# Side-chain swaps in an antibody Fv against human PPT2

The target was human lysosomal thioesterase PPT2.

Target sequence: SYKPVIVVHGLFDSSYSFRHLLEYINETHPGTVVTVLDLFDGRESLRPLWEQVQGFREAVVPIMAKAPQGVHLICYSQGGLVCRALLSVMDDHNVDSFISLSSPQMGQYGDTDYLKWLFPTSMRSNLYRICYSPWGQEFSICNYWHDPHHDDLYLNASSFLALINGERDHPNATVWRKNFLRVGHLVLIGGPDDGVITPWQSSFFGFYDANETVLEMEEQLVYLRDSFGLKTLLARGAIVRCPMAGISHTAWHSNRTLYETCIEPWLS

Starting Fv, numbered sequentially along each chain: VH: QVQLVQSGAEVKKPGSSVKVSCKASGGTFSDYAISWVRQAPGQGLEYLGYIIPIFGTAKYNEKFKGRVTITADKSTSTAYMELSSLRSEDTAVYYCARGPGFSDFWEGYFDYWGQGTMVTVSS VL: DVVMTQSPLSLPVTLGQPASISCRSSQSLVYRDGNTYLYWFQQRPGQSPRRLIYEVSNRDSGVPDRFSGSGSGTDFTLKISRVEAEDVGVYYCMQGTHWPYTFGQGTKLEIK

Structure prediction before any mutation:
């Protein structure tokens, strides 16, 4: 039998968005128990990410308890950040495959339709004024906003991303790293035609330097310092990178070729 | 010029509920947080919570959690505060006030206030 | 909750003389972004509060220059250089750094 699969949705999203993914899993892994968590739907996805982590933690505990052999996580977009924080805060999680489906793991610095809808007169160059204020940090989008031109503000004011990345000191950082390293595999999925995640390499732990040149995962200080375990996982052979061109942000969970190539092999 | 116009005074019995409205004009309603603050007779100001109309999300002072509901209607540019299980100590003037917005960077905590709504709770 | 303590609570002042109101917080109001979210409000008799000062020392548009704010960390001051009859009312400090946002008790300014 197959391990249960837990699915965590993204910003302005809900469990319905994953109906095609559920169909693909049923076809290739019949009998697999798949739970798409129906929490923080729609506008509730704007709540602070630590609140979302707490709520999702409460939901996954009974599922993991009923599956001592382990579970898999499939986490889409903003949901990938929720899931990474879950793996850091849970000292007894039993996740084998953590599948990060086009998630802004190193942050977001892009003018998108979502951001224009939320902040209609703001541009990426001036959002730091809102996002790094105490008011701005009450919104999930601002919890992972990463302005490469105001890195001091990011490092000091981010209430979520700078902490889970180990970019700002935290008394729990050592424990969070230990917990995250319990994962069997980290599967990173994303691609250049996503259109929302900016830079798209954020899904692979790459990000801009101060000149907006993308530095890949192995060039990032968080990797080099092994702040939360990326270097250890890579050395262990536990990181899988699965880039795919031609897929827009809303299509990652409804593309059969993407599923068969990047997701299916990890659902043991 | 932004204006916040509140509903009229109310007299209520203990145990009932009151819903106060706050209609915004002269600006873009969905661009700003709307906060609720009360002032008991002869007393200072006490913060209840806020709503961000574009998101529809509300945040409450824990002191009032479970009794206060804050909502917004973008189509009418109106925010609402409902306080349930009223007690005599809830007698106060209730104000709405505008908070920070999304359209420009500025520090707009309570830069515009409604005229206040007197709520009297008596048996 | 952050406690905001104002002093004095009652401030009788002769017209034309200066006035000074102190506000002290139980925690630093410097947020991680380096800004200090401390505000001053005026409530004239029978009216809604009006914001005077935002972020410690910035006067709102239309606020006379006889009003000034200063301070840092946990200690803040509102000054009126020459009190006028229209300044009668209650003055509140408020902090916006720590949730829930909290107000001082108020300082009632009166002409003696």
């Amino acid at each position: 039998s197959y391990k249960p699969v837990i699915v965590v949705h993204g910003l302005f999203d809900s469990s319905y968005s994953f109906r095609h993914l559920l169909e693909y899993i049923n076809e290739t892994h019949p009998g697999t128990v798949v739970t798409v968590l129906d929490l923080f739907d729609g506008r509730e996805s704007l709540r602070p990410l630590w609140e979302q982590v707490q709520g999702f933690r409460e939901a996954v505990v009974p599922i993991m308890a009923k599956a001592p052999q382990g579970v898999h996580l499939i986490c889409y977009s903003q949901g990938g950040l929720v899931c990474r924080a879950l793996l850091s805060v849970m000292d007894d999680h039993n996740v084998d495959s953590f599948i990060s489906l086009s998630s802004p793991q190193m942050g977001q610095y892009g003018d998108t339709d979502y951001l224009k809808w939320l902040f209609p007169t703001s541009m990426r160059s001036n959002l730091y004024r809102i996002c790094y204020s105490p008011w701005g940090q009450e919104f999930s989008i601002c919890n992972y906003w990463h302005d490469p031109h105001h890195d001091d503000l990011y490092l000091n004011a981010s209430s979520f991303l700078a902490l889970i990345n180990g970019e700002r000191d935290h008394p729990n950082a050592t424990v969070w790293r230990k917990n995250f390293l319990r994962v069997g595999h980290l599967v990173l999925i994303g691609g250049p035609d996503d259109g929302v995640i900016t830079p798209w390499q954020s899904s692979f732990f790459g990000f801009y330097d101060a000149n907006e040149t993308v530095l890949e995962m192995e060039e990032q200080l968080v990797y080099l310092r092994d702040s939360f375990g990326l270097k250890t996982l890579l050395a262990r052979g536990a990181i899988v990178r699965c880039p795919m061109a031609g897929i827009s942000h809303t299509a990652w969970h409804s593309n059969r070729t993407l599923y068969e190539t990047c997701i299916e092999p990890w659902l043991s | 010029q932004v204006q916040l116009v509140q509903s009229g005074a109310e007299v209520k019995k203990p145990g009932s509920s009151v819903k106060v409205s706050c209609k915004a004009s002269g600006g873009t309603f969905s661009d700003y947080a709307i906060s609720w603050v009360r002032q008991a007779p002869g007393q200072g100001l006490e913060y209840l919570g806020y709503i961000i109309p574009i998101f529809g999300t509300a945040k409450y002072n824990e002191k009032f959690k479970g009794r206060v509901t804050i909502t917004a209607d973008k189509s009418t540019s109106t925010a609402y505060m409902e306080l349930s299980s009223l007690r005599s100590e809830d007698t106060a003037v209730y104000y709405c006030a505008r908070g920070p917005g999304f359209s420009d960077f500025w520090e707009g905590y309570f830069d515009y206030w409604g005229q206040g709504t007197m709520v009297t709770v008596s048996s | 909750d952050v406690v905001m303590t104002q002093s004095p609570l009652s401030l009788p002042v002769t017209l034309g003389q200066p006035a000074s109101i102190s506000c002290r917080s139980s925690q630093s109001l410097v947020y991680r972004d380096g800004n200090t979210y401390l505000y001053w409000f005026q409530q004239r008799p029978g009216q809604s509060p009006r914001r005077l000062i935002y972020e410690v020392s910035n006067r709102d548009s239309g606020v006379p220059d006889r009003f000034s704010g200063s301070g840092s960390g946990t200690d803040f001051t509102l000054k009126i250089s020459r009190v006028e009859a229209e300044d009668v009312g209650v003055y509140y400090c408020m902090q916006g750094t720590h949730w829930p946002y909290t107000f001082g008790q108020g300082t009632k300014l009166e002409i003696k």

All structures and effects on binding described here were computed, not measured.

## Heavy D31Y

With heavy D31Y, predicted affinity stayed about where it was. In CDR-H1, the aspartate had lacked a stable partner, whereas tyrosine lay against target W117 and L118 and hydrogen-bonded to the W117 backbone. However, the pose shifted and heavy K59 lost its salt bridge to target E138, perhaps offsetting the gain. The starting Fv remained the working design.

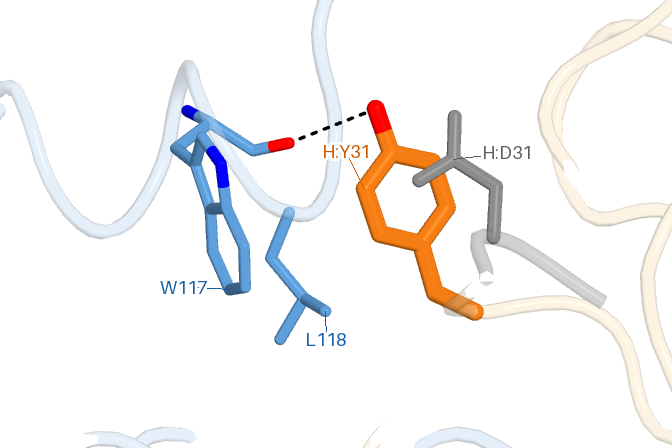
Heavy D31Y near target W117 and L118 (blue), with the old side chain (gray) overlaid on the pose of the new one (orange). Only one of the repeated predictions is pictured each time, with dashes for its possible hydrogen bonds; the description keeps to bonds found in a majority of the models.

## Heavy I54L

Our model estimated that heavy I54L left binding essentially unchanged, and it was not kept. This CDR-H2 residue held on to target L118 but lost W117, while heavy S103 gained contact with target S122. The similarly sized hydrophobic side chains appeared interchangeable.

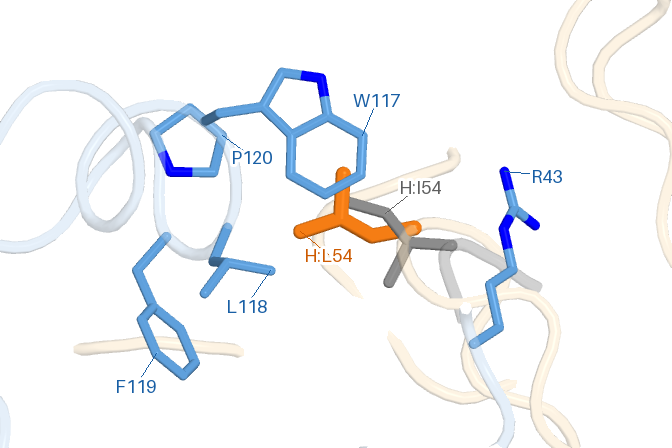
Heavy I54L beside target R43 and W117 through P120.

## Heavy D31Y/F105N

Given heavy D31Y/F105N, the Fv was expected to bind much as before, and neither swap was retained. The tyrosine again met target W117 and L118, now hydrogen-bonding to target R43. In CDR-H3, asparagine gave up the phenylalanine's contact with target R129, and the salt bridge to target E138 again disappeared. Gains and losses may have balanced.

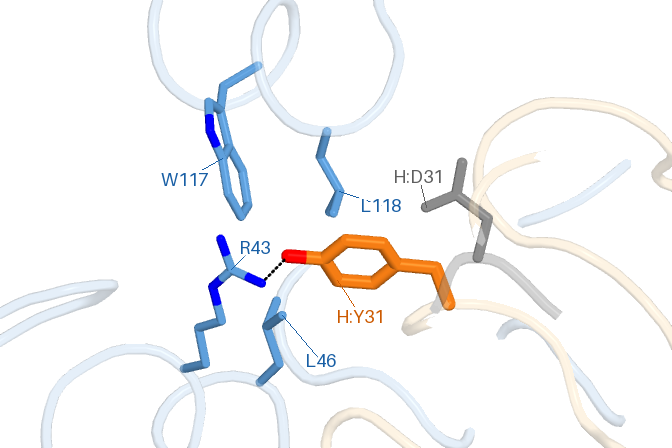
Heavy D31Y near target R43, L46, W117 and L118, with the old binder overlaid on the new pose.

## Heavy T57I/P100L and light E55K

Carrying heavy T57I/P100L and light E55K, the candidate was predicted to bind like the working design, which stayed in place. Heavy T57 had only grazed target R43 and E44, whereas isoleucine reached the hydrophobic target residues L46 and F139. Leucine preserved the proline's contact with target W135, and light position 55 had no lasting contact either way. The contacts did not explain why the added packing brought no benefit.

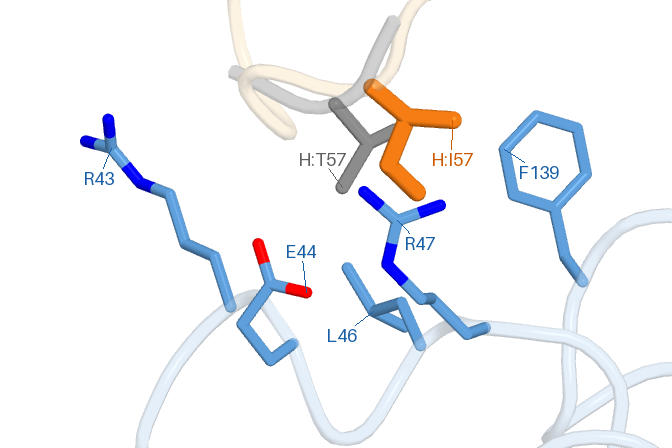
Heavy T57I among target R43, E44, L46, R47 and F139.

## Heavy I54M and light R59L

For heavy I54M with light R59L, predicted binding moved sharply upward, making this the working design. Methionine kept target L118 and exchanged W117 for P120, while heavy K74 no longer sat near the like-charged target R43. Light position 59 engaged nothing before or after. The flexible methionine and reduced repulsion may have helped, but neither swap was tested alone.

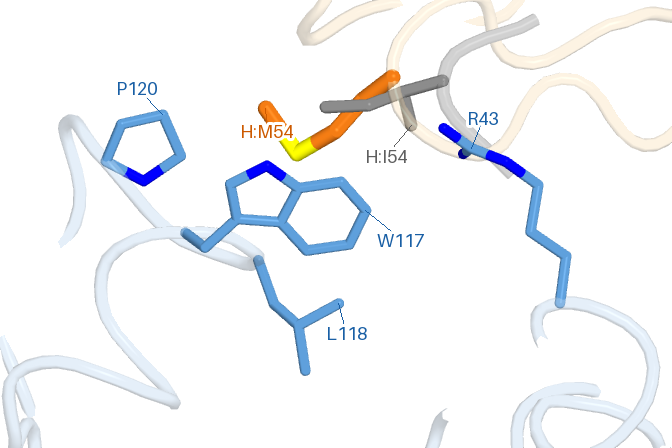
Heavy I54M with target R43, W117, L118 and P120.

## Heavy F55A/F105L and light D33V

With heavy F55A/F105L and light D33V, predicted affinity fell steeply, and the swaps were discarded. Alanine still touched target L46 but lacked heavy F55's contact with target F139 and its backbone hydrogen bond to target R43. Heavy position 105 lost target I130, while the light-chain valine picked up target N156. Removing aromatic bulk from a hydrophobic surface was a plausible cause, though no swap was isolated.

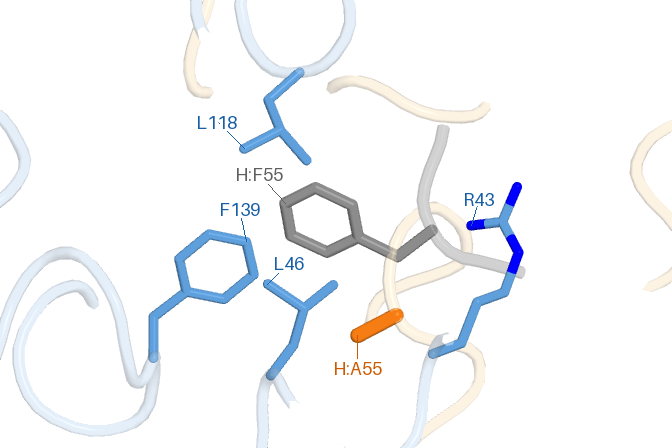
Heavy F55A facing target R43, L46, L118 and F139.

## Heavy Y50I/S103L and light G96Y

Our model estimated that heavy Y50I/S103L with light G96Y greatly diminished binding, so the working design stood. Isoleucine lost heavy Y50's marginal contact with target W135 and F139, leucine settled against target T121, and light Y96 only brushed target P134 and W135. Heavy F102 also lost target I130, and heavy K74 again approached target R43. The redistributed bulk may have disturbed the fit.

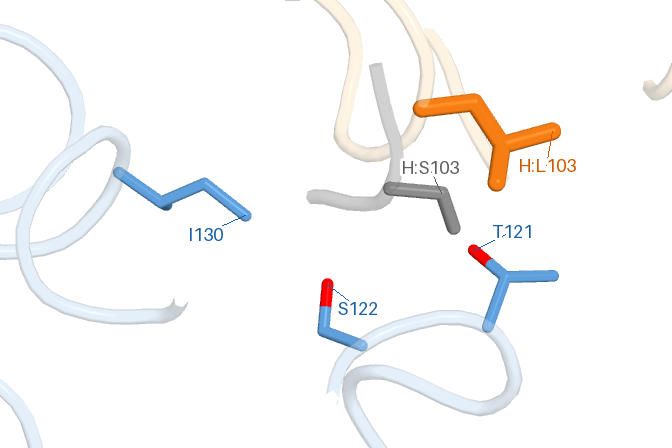
Heavy S103L beside target T121, S122 and I130.

## Heavy M54I/T57I and light E55K/L59R

Given heavy M54I/T57I and light E55K/L59R, the Fv was expected to bind better, and it became the working design. Both previously accepted swaps were thereby undone. Heavy I54 traded the methionine's packing for a backbone hydrogen bond to target R43, and heavy I57 reached target L46. Neither light position made a stable contact.

This candidate differed from the earlier, neutral T57I candidate only in having proline at heavy position 100. Proline thus appeared preferable to leucine, possibly because it constrained CDR-H3.

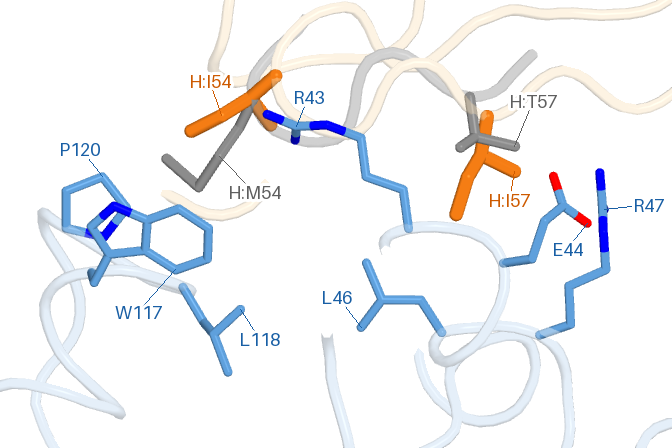
Heavy M54I/T57I near target R43, L46, L118 and P120.

## Heavy S30T/I57T

Carrying heavy S30T/I57T, the candidate was predicted to bind far worse than the working design and was dropped. Heavy position 30 had no steady partner in either form. Threonine at heavy 57 lost target L46, the pose shifted, and heavy F102 left target W135. This suggested that the smaller, more polar threonine could not replace isoleucine's hydrophobic contact.

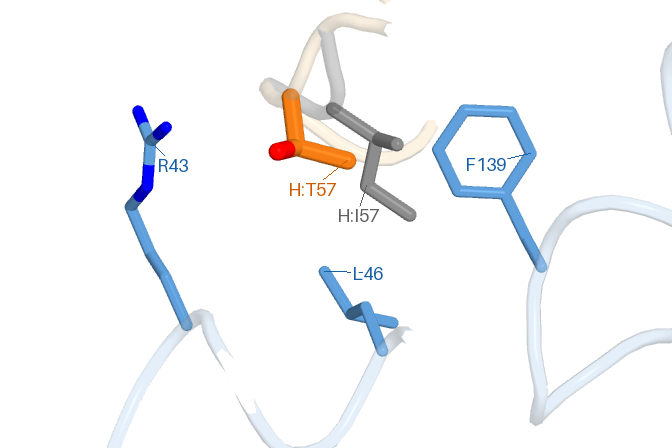
Heavy I57T near target R43, L46 and F139, with the old binder overlaid on the new pose.

## Heavy K59R and light G96S/W99R

For heavy K59R with light G96S/W99R, predicted binding showed no clear movement, and none was kept. Heavy position 59 switched its salt bridge from target E138 to E51, but came near the positively charged target R47. Light R99 took over E138, which the tryptophan had not engaged, and light position 96 still skimmed target P134. Repulsion may have cancelled the added charge pairing.

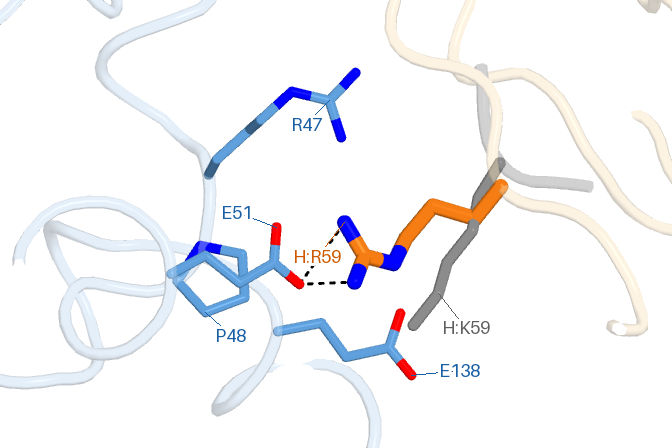
Heavy K59R with target R47, P48, E51 and E138.

## Heavy D31Y/Y50W/I54M and light W99R

With heavy D31Y/Y50W/I54M and light W99R, modelled affinity held roughly level, leaving the working design unchanged. Heavy Y31 rested on target P120, heavy W50 spanned target W135 and F139, and light R99 paired with target E138. Meanwhile, heavy position 54 exchanged its hydrogen bond to target R43 for contact with W117, and heavy F102 lost target W135. These losses may have absorbed the gains.

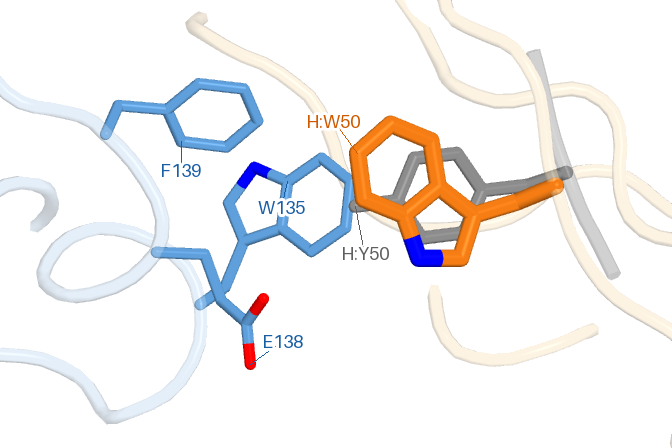
Heavy Y50W beside target W135, E138 and F139.

## Heavy I57T/F102W

Our model estimated that heavy I57T/F102W weakened binding severely, and the pair was rejected. Threonine again lost target L46. Tryptophan retained the phenylalanine's hydrophobic partners, target F119, I130, W135 and F139, but not its backbone hydrogen bond to target S122. Because I57T had already accompanied a large decline, the tryptophan's own cost remained uncertain.

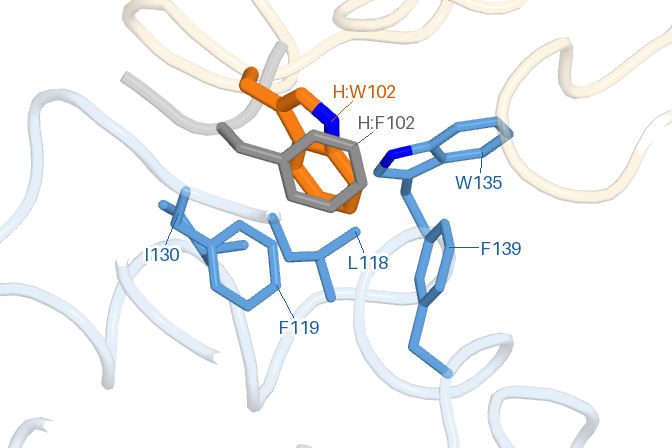
Heavy F102W among target L118, F119, I130, W135 and F139.

## Heavy D31Y/Y50W and light R59L/G96A

Given heavy D31Y/Y50W and light R59L/G96A, the Fv was expected to bind better, and all were carried into the working design. Heavy Y31 firmed up a marginal contact with target P120. The larger ring of heavy W50 extended beyond target W135 to E138 and F139. Light L59 had no stable partner, and light A96 only grazed target P134. Both heavy swaps had also appeared in a neutral candidate, so any benefit probably depended on the accompanying changes.

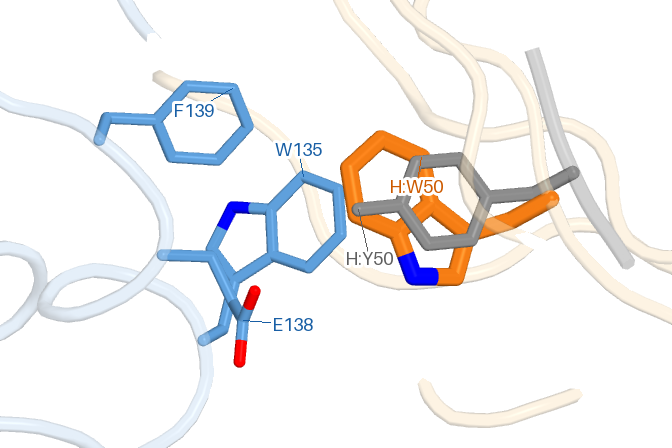
Heavy Y50W with target W135, E138 and F139.

## Heavy W50F/I57Q

Carrying heavy W50F/I57Q, the candidate was predicted to bind far worse and was set aside. Phenylalanine kept target W135 and F139 but lost E138. Glutamine lay against target L46 and F139, whereas isoleucine had by then rested on target R43 and R47. The pose shifted, breaking backbone hydrogen bonds from heavy A58 to target R47 and from heavy G101 to target W135. The smaller ring, a polar amide on a hydrophobic patch, or both may have been responsible.

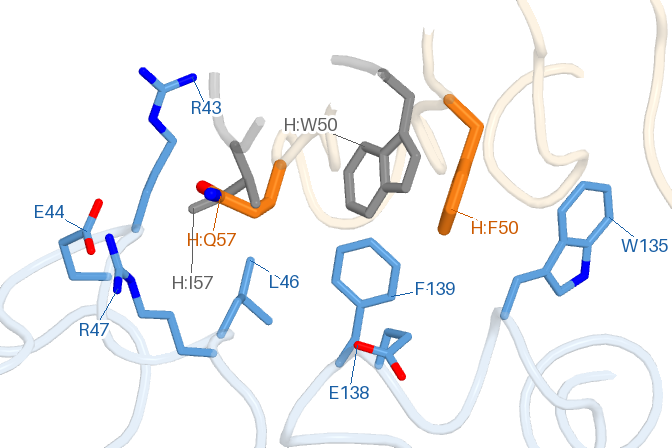
Heavy W50F/I57Q near target R43, L46, R47, W135, E138 and F139.

## Final design and preferences of the target

The best design carried heavy D31Y/Y50W/T57I and light E55K/R59L/G96A, and was predicted to bind far better than the starting Fv.

Final sequence: VH: QVQLVQSGAEVKKPGSSVKVSCKASGGTFSYYAISWVRQAPGQGLEYLGWIIPIFGIAKYNEKFKGRVTITADKSTSTAYMELSSLRSEDTAVYYCARGPGFSDFWEGYFDYWGQGTMVTVSS VL: DVVMTQSPLSLPVTLGQPASISCRSSQSLVYRDGNTYLYWFQQRPGQSPRRLIYKVSNLDSGVPDRFSGSGSGTDFTLKISRVEAEDVGVYYCMQATHWPYTFGQGTKLEIK

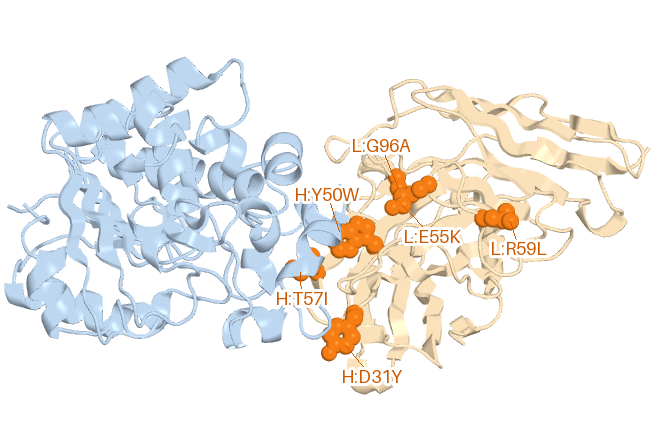
The final complex, with PPT2 pale blue, the Fv pale orange and side chains differing from the start as orange spheres.

The predictions favored aromatic and hydrophobic coverage of target W135 and F139, supplied by heavy W50, I52, P100 and F102. Alongside these, they favored phenylalanine at heavy 55, against target L46 and L118, and isoleucine at heavy 57, against target R43 and R47. Tyrosines covered target prolines: heavy Y31 met P120, and light Y31 and Y37 met P134. Polar contacts completed the interface, linking heavy K59 to target E138, heavy D104 to target S122, and light R32 to the backbone of target N156 and A157.

The predictions disfavored candidates with polar residues at heavy 57, smaller side chains at heavy 50 or 55, or leucine in place of heavy P100, although most of this evidence came from combined swaps. Extra salt bridges or peripheral contacts brought no clear predicted gain when established contacts were lost in exchange.